# Designing a minibinder against a DUF2789 family protein

The target is a bacterial protein of the DUF2789 family, and the sequence used here may be just one domain of it. The site is a mostly helical surface where tryptophans and leucines lie among polar side chains.

Target sequence: MTIAEFIDNKAPQLAMYGKAFLSDELDFHEVQLYLWDTLEEWQLLIPSSEAQTETETVFWHLLHSFNKWPDWMIRGNQYLCQQLHACCDFLSLGGQMPSGCIGIRP

Starting binder, 91 residues: QKRSKNFPENLKQGDVASLGSGEFKIYFDAFVHYHTASNELAAKGITDVEVVVAAALAALKKEVVLTDDEIEGLRVFLQKVYRKAQRLKNQ

Every structure here is computed, and each verdict on binding is a prediction drawn from the modeled interface, not a measurement.

The binder presents helices 2 and 4. On helix 2, its Phe24, Tyr27, Phe28 and Phe31 gather around target Trp36, while its Ser21, Asp29 and His35 hydrogen-bond to target Gln32, Asn67 and Trp42, respectively. Helix 4 sets Phe77 against target Trp36, Lys84 against Glu40 and Leu88 against Leu44. Each variant is made from, and compared with, the best design so far, called the reference. All mutations are in the binder.

## 1. Thr36Tyr

Binder Thr36, on helix 2, has no steady contact with the target. Benchmarked against the starting design, Thr36Tyr ranks about equally for predicted binding. The tyrosine reaches target Ile104 and Pro106, and binder Val32 meets target His64, but binder Lys84 loses its salt bridge to target Glu40. The gains and the loss may cancel, and the reference stays.

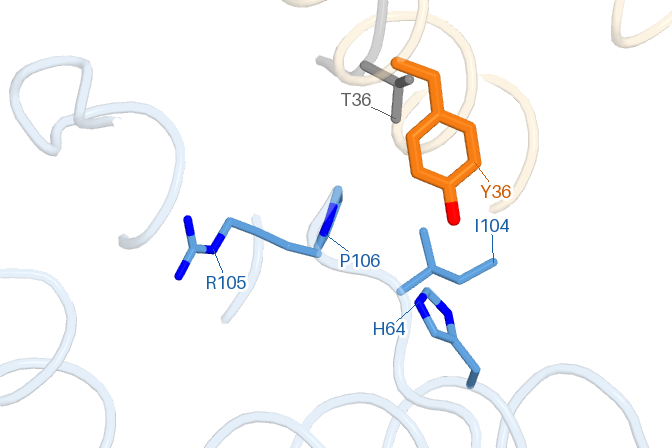
Thr36Tyr, with the old side chain in gray, the new one in orange, and target His64, Ile104, Arg105 and Pro106 in blue. Here and below, any dashes link polar atoms that lie close in one sampled model; the text follows the consensus of the predictions, so the two can differ.

## 2. Phe28Leu

Binder Phe28, in the middle of helix 2, lies against target Leu35, Trp36, Leu39, Leu63 and Asn67. Phe28Leu is predicted to strongly disfavor binding and is dropped. The complex cannot be placed reliably, so there are no new contacts to read. Leucine may be a poor substitute for a flat ring in this largely hydrophobic patch.

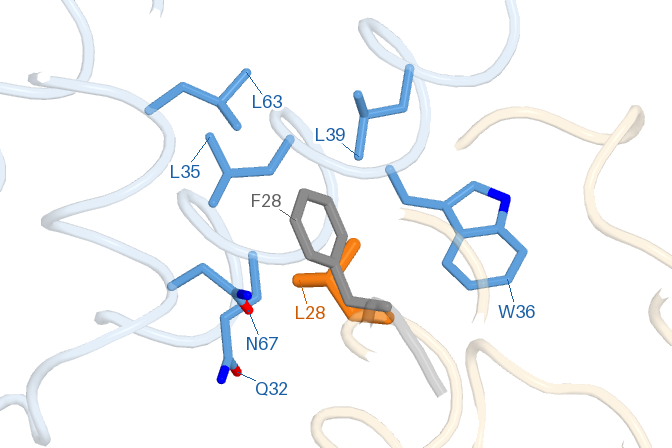
Phe28Leu with target Gln32, Leu35, Trp36, Leu39, Leu63 and Asn67.

## 3. Phe77Leu

Binder Phe77 rests on target Trp36 from helix 4. For Phe77Leu, the computed binding verdict is strongly favorable, and the variant becomes the reference. Leucine touches the same tryptophan, so the contacts alone do not explain the gain. Perhaps a smaller side chain fits more easily among the rings already crowded there.

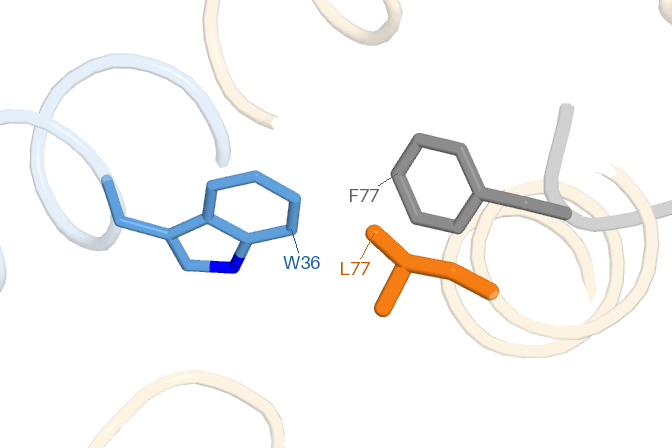
Phe77Leu beside target Trp36.

## 4. Phe28Leu

The mutation returns, now with binder Leu77 in place, and again removes the ring that lies on target Leu35, Trp36, Leu39, Leu63 and Asn67. Against the reference, the variant ranks far lower for predicted binding.

Leucine keeps target Leu35, Trp36 and Asn67 and adds Gln32, but no longer reaches Leu39 or Leu63. Binder Ser21 and Phe24 gain contacts with target Gln32 and His29, respectively, while binder His35 loses its hydrogen bond to target Trp42. The lost packing against the target's leucines is a likely cost, and phenylalanine stays.

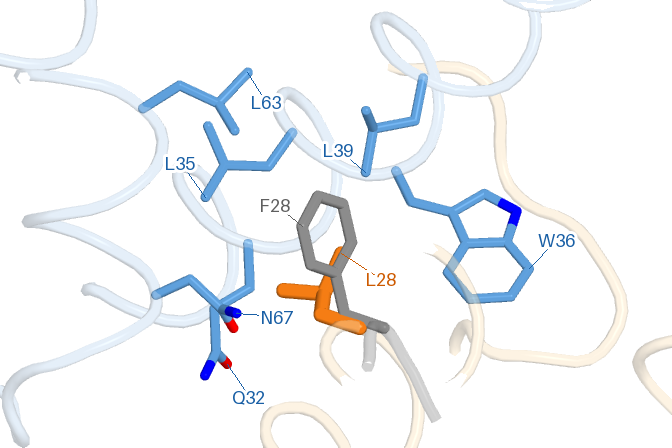
Phe28Leu among target Gln32, Leu35, Trp36, Leu39, Leu63 and Asn67.

## 5. Gln13Asn

Binder Gln13 sits on helix 1 and makes no lasting target contact. Shortening it to asparagine is expected to disfavor binding heavily, so it is left alone. Asparagine also stays clear of the target, yet binder Leu77 loses target Trp36 and binder Ala85 gains target Gln43. The effect looks indirect, possibly a shift in how the binder's helices settle together.

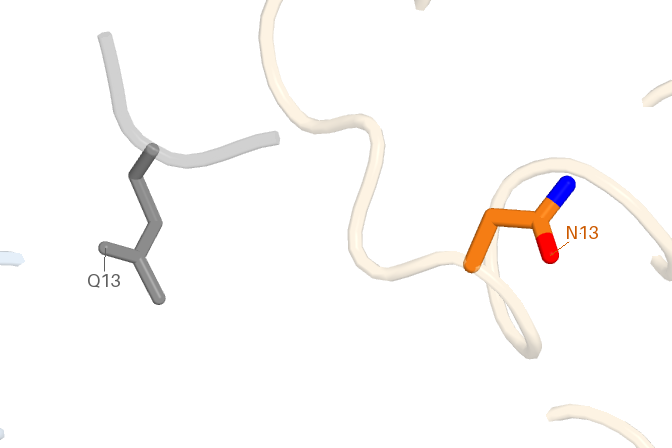
Gln13Asn, with the old binder laid onto the new pose and no target residue close enough to draw.

## 6. Phe24His

Binder Phe24, on helix 2, covers target Gln32 and Trp36. Looking at Phe24His, the predicted binding verdict is strongly unfavorable, and the mutation is discarded. No trustworthy pose emerges. Histidine keeps a ring but is smaller and more polar, which suggests that this spot beside the tryptophan needs a broad nonpolar face.

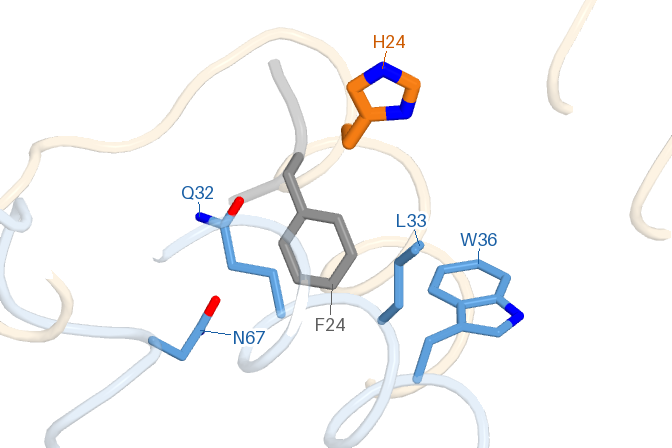
Phe24His laid onto the earlier design's pose, with target Gln32, Leu33, Trp36 and Asn67.

## 7. Phe31Met

Binder Phe31 spans target Trp36, Leu39, Glu40 and Gln43 from helix 2. Compared with the reference, Phe31Met ranks much lower for modeled binding and is not kept. Methionine retains all these partners except Gln43, which binder Ala85 now touches, and binder His35 loses its hydrogen bond to target Trp42. The phenyl ring may help hold that histidine, one helical turn away, in position.

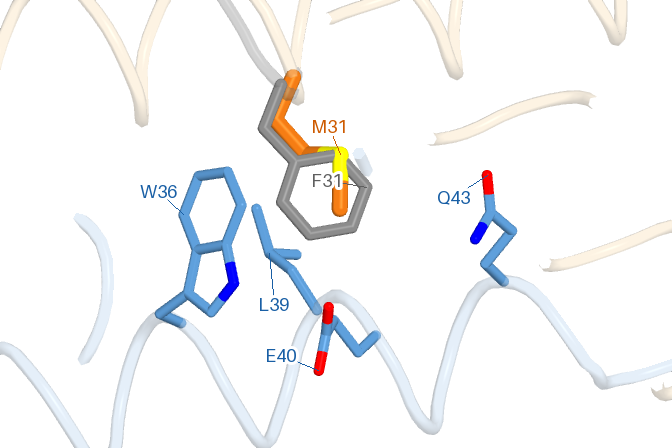
Phe31Met with target Trp36, Leu39, Glu40 and Gln43.

## 8. Phe31Val

The same ring, lying across target Trp36, Leu39, Glu40 and Gln43, now becomes a short, branched valine. Phe31Val is predicted to disfavor binding by a wide margin, leaving the reference unchanged. Valine reaches only target Trp36 and Leu39. Binder Val32 also meets target Leu39, but the hydrogen bond from binder His35 disappears again, consistent with the histidine depending on its neighbor.

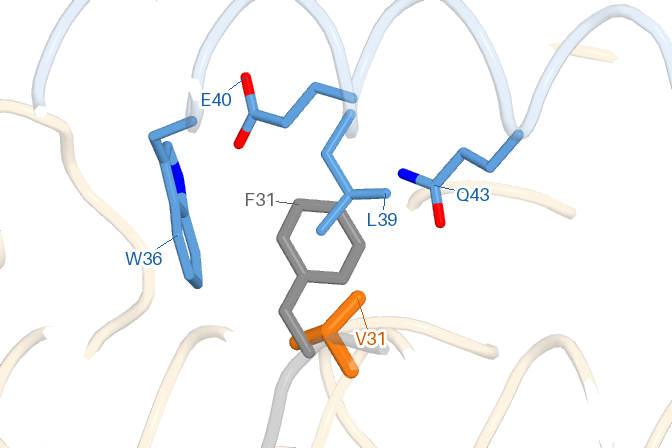
Phe31Val with target Trp36, Leu39, Glu40 and Gln43.

## 9. Gln13Lys

This mutation puts a positive charge on helix 1, where binder Gln13 has no steady target partner. The computed binding verdict is strongly unfavorable, and glutamine stays. Lysine finds no partner either, and binder Leu77 again comes off target Trp36. That such different replacements share this loss hints at a structural role for the glutamine, though the contacts do not show how it works.

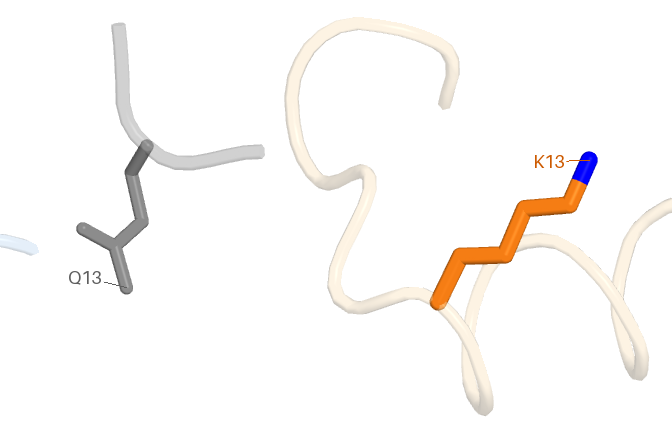
Gln13Lys, with the old binder laid onto the new pose and no target residue near enough to show.

## 10. Lys89Glu

In the reference, binder Lys89 leans on target Leu44 from the end of helix 4. Benchmarked against it, Lys89Glu ranks far lower for predicted binding and is rejected. The variant has no dependable pose, so any explanation is tentative. The target is acidic nearby, at Glu40 for example, and a negative charge also tends to destabilize the C-terminal end of a helix.

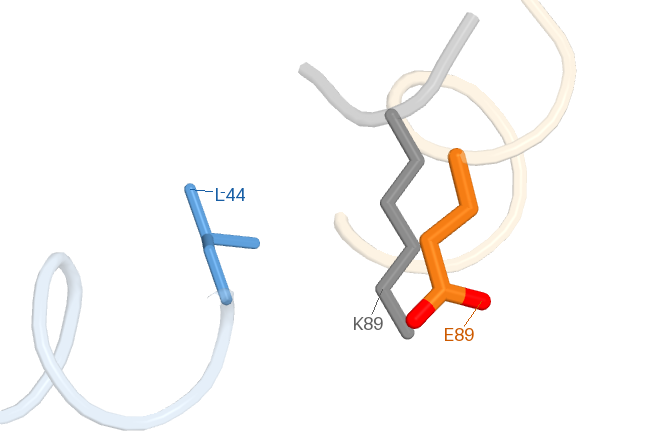
Lys89Glu laid onto the earlier design's pose, with target Leu44.

## 11. His35Phe

Binder His35, on helix 2, hydrogen-bonds to target Trp42 and nestles against it, Gln43 and Pro106. His35Phe has a roughly neutral influence on predicted binding and is not adopted. Phenylalanine gives up the hydrogen bond and adds target Leu39. Binder Ser21, Val81 and Ala85 gain contacts, while binder Phe31 loses target Gln43. Nonpolar packing seems able to stand in for the polar bond.

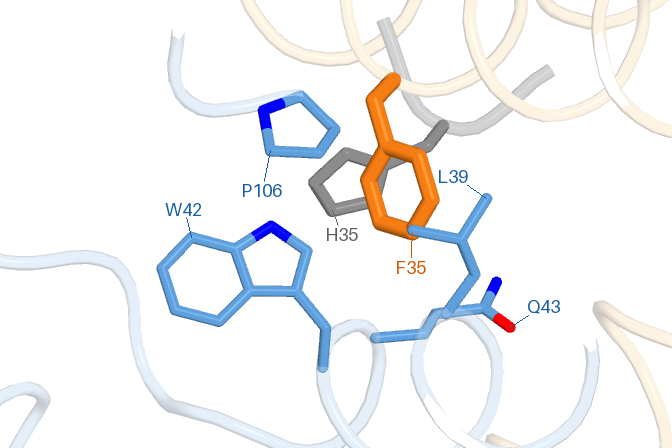
His35Phe with target Leu39, Trp42, Gln43 and Pro106.

## 12. His35Ile

Isoleucine now replaces the same histidine, which bonds to target Trp42 and touches Gln43 and Pro106. Here the predicted binding verdict is favorable, and His35Ile joins Phe77Leu in the reference. Isoleucine contacts target Leu39, Trp42, Gln43 and Pro106, just as phenylalanine does. With the partners identical, the difference probably lies in shape, a compact aliphatic group fitting better than a wide ring.

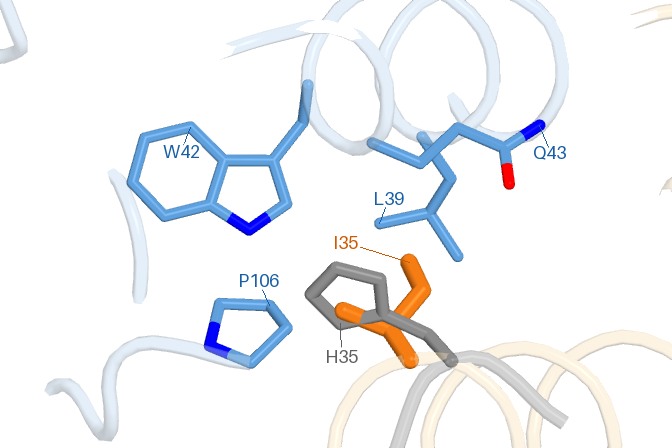
His35Ile with target Leu39, Trp42, Gln43 and Pro106.

## 13. Ala17Gln

Binder Ala17, in the loop before helix 2, makes a backbone hydrogen bond to target His29. Set against the reference, Ala17Gln ranks about level for computed binding, so alanine stays. The bond survives, as a main-chain interaction often will, and glutamine adds a contact with target Leu33 that apparently counts for little.

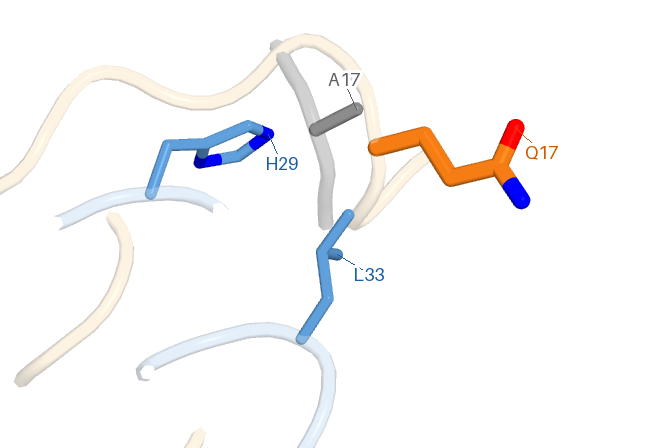
Ala17Gln with target His29 and Leu33.

## 14. Tyr34Phe

Binder Tyr34, on helix 2, only grazes target Gln43. Removing its hydroxyl with Tyr34Phe is predicted to have little influence on binding, and the reference stands. Phenylalanine is just as loosely engaged, although binder Ala85 now packs against target Gln43. The hydroxyl appears dispensable in this setting.

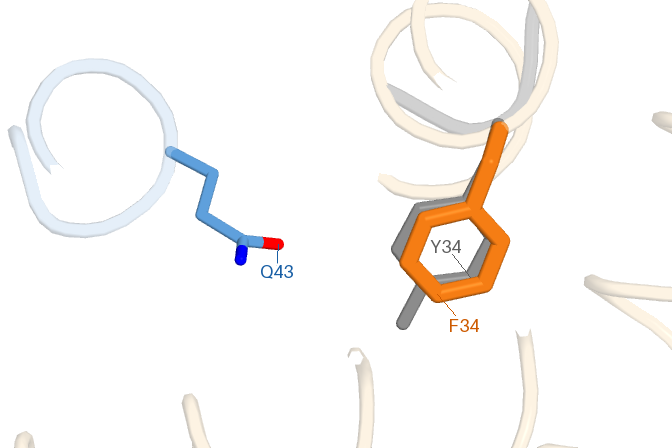
Tyr34Phe beside target Gln43.

## 15. Ala85His

Binder Ala85, on helix 4, lightly brushes target Gln43 and Leu44. For Ala85His, the modeled binding verdict is unfavorable, and alanine is retained. Histidine packs against both residues and hydrogen-bonds to the backbone of target Gln43, and binder Lys25 gains target Asn67. However, binder Lys89 loses target Leu44. The bulkier side chain may win its contacts by displacing the end of helix 4.

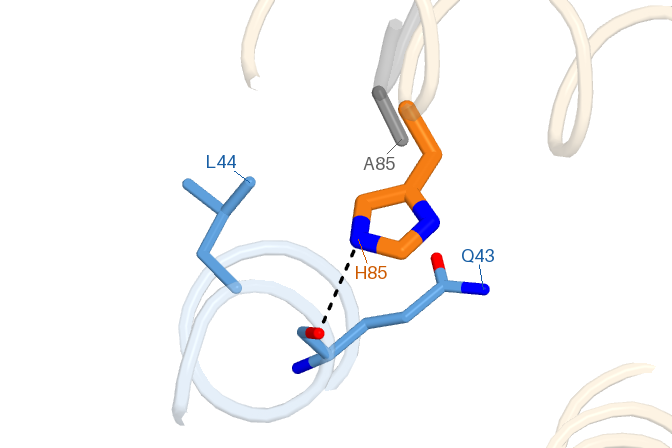
Ala85His with target Gln43 and Leu44.

## 16. Lys12Glu

Binder Lys12, on helix 1, has no persistent target contact. Relative to the reference, Lys12Glu ranks about the same for predicted binding and is not carried forward. Glutamate makes no steady contact either, and the interface is unchanged. Charge seems to matter little here, despite the sensitivity of neighboring binder Gln13.

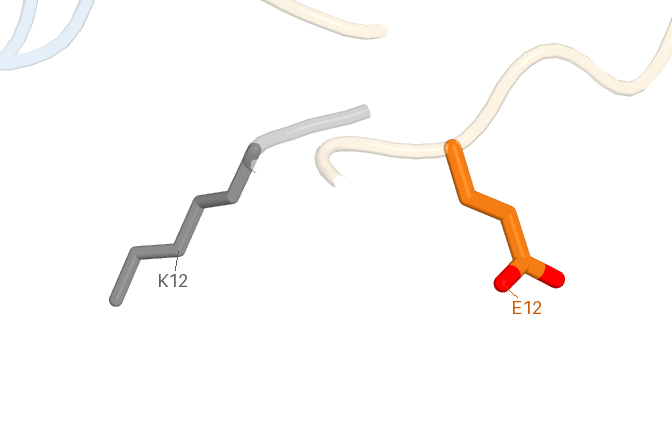
Lys12Glu, with the old binder laid onto the new pose and no target residue within drawing range.

## 17. Phe31Met

Methionine again replaces the ring that spans target Trp36, Leu39, Glu40 and Gln43, this time alongside binder Ile35. Its expected influence on binding is about neutral, and phenylalanine stays.

Methionine still misses target Gln43, but binder Tyr34 now hydrogen-bonds to and packs against that residue, and binder Ala85 touches it too. Binder Lys25, Phe28 and Lys84 lose packing against target Lys68, Trp36 and Glu40, respectively. Only His35Ile separates this design from variant 7, so isoleucine, with no side-chain hydrogen bond to keep aligned, may make position 31 more forgiving.

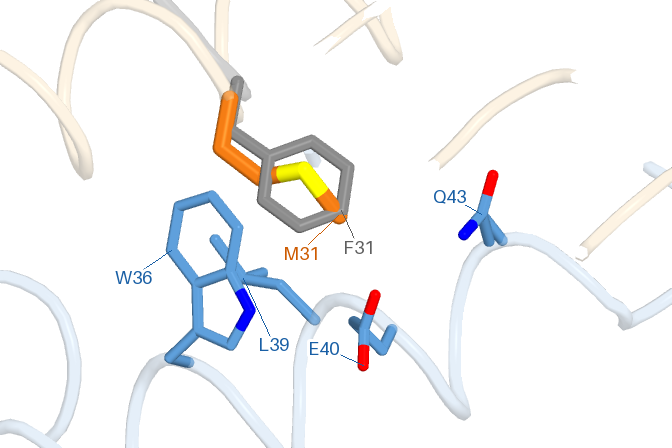
Phe31Met among target Trp36, Leu39, Glu40 and Gln43.

## 18. Tyr27Ala

Binder Tyr27 is another of the helix 2 rings lying against target Trp36. Looking at Tyr27Ala, the predicted binding verdict is favorable, and the variant becomes the reference. Alanine hardly reaches the tryptophan, but binder Ala17 gains target Leu33 and binder Lys25 gains target Asn67. As with Phe77Leu, removing bulk near the tryptophan may let the rest of the binder seat better.

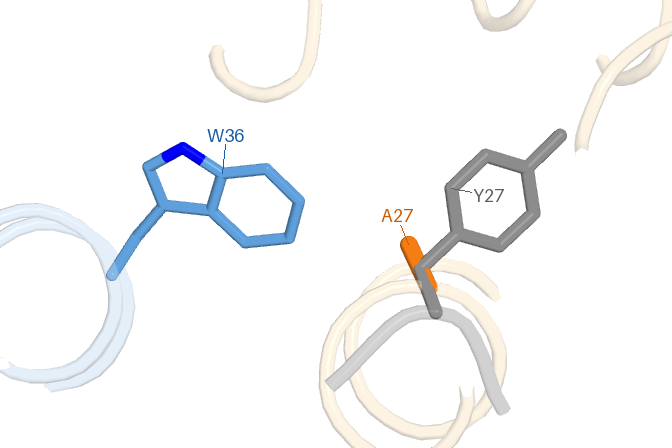
Tyr27Ala beside target Trp36.

## 19. Phe28His

Binder Phe28 still contacts target Leu35, Trp36, Leu39, Leu63 and Asn67. Benchmarked against the reference, Phe28His ranks about equally for predicted binding and does not replace it. Histidine holds target Leu35, Leu39 and Asn67 but lets go of Trp36 and Leu63, and binder Ala17 loses target Leu33. A flat ring that reaches target Leu39 may matter more than hydrophobicity alone, although leucine and histidine are tested in different backgrounds.

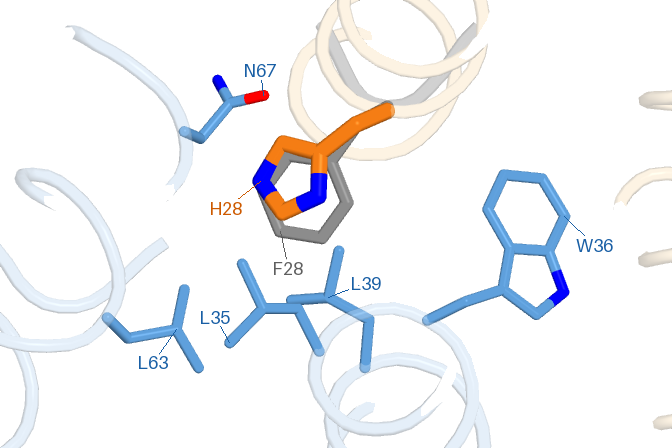
Phe28His with target Leu35, Trp36, Leu39, Leu63 and Asn67.

## The resulting design

The best design overall is variant 18, which carries Tyr27Ala/His35Ile/Phe77Leu. It ranks far above the start for predicted binding, and its interface is modeled with confidence.

Final sequence: QKRSKNFPENLKQGDVASLGSGEFKIAFDAFVHYITASNELAAKGITDVEVVVAAALAALKKEVVLTDDEIEGLRVLLQKVYRKAQRLKNQ

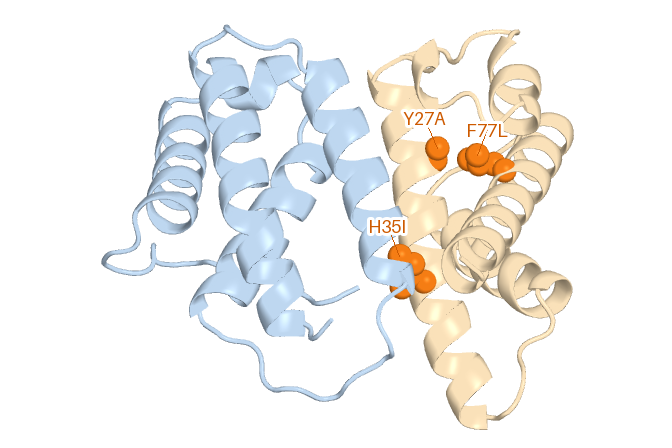
The whole final complex, with the target in pale blue, the binder in pale orange, and side chains that differ from the start as orange spheres.

## What this target wants from a binder

The predictions favor a hydrophobic but uncrowded surface around target Trp36 and Leu39. On the binder, that means phenylalanine at 24, a flat ring at 28 and phenylalanine at 31, where methionine is tolerated once position 35 is isoleucine. Beside these, the smaller Leu77 and Ala27 fare better than aromatics. At binder position 35, facing target Trp42 and Pro106, isoleucine is preferred over either ring tried.

Around this core, the favored design keeps hydrogen bonds from binder Ala17, Ser21 and Asp29 to target His29, Gln32 and Asn67, and a salt bridge from binder Lys84 to target Glu40. Its Leu88 and Lys89 cover target Leu44.

In the binder, the predictions argue against histidine at 24 or 85, leucine at 28, valine at 31 and glutamate at 89. They also favor keeping Gln13, even though it has no steady contact with the target, and they give little reward for extra contacts at the rim from binder positions 17 and 36.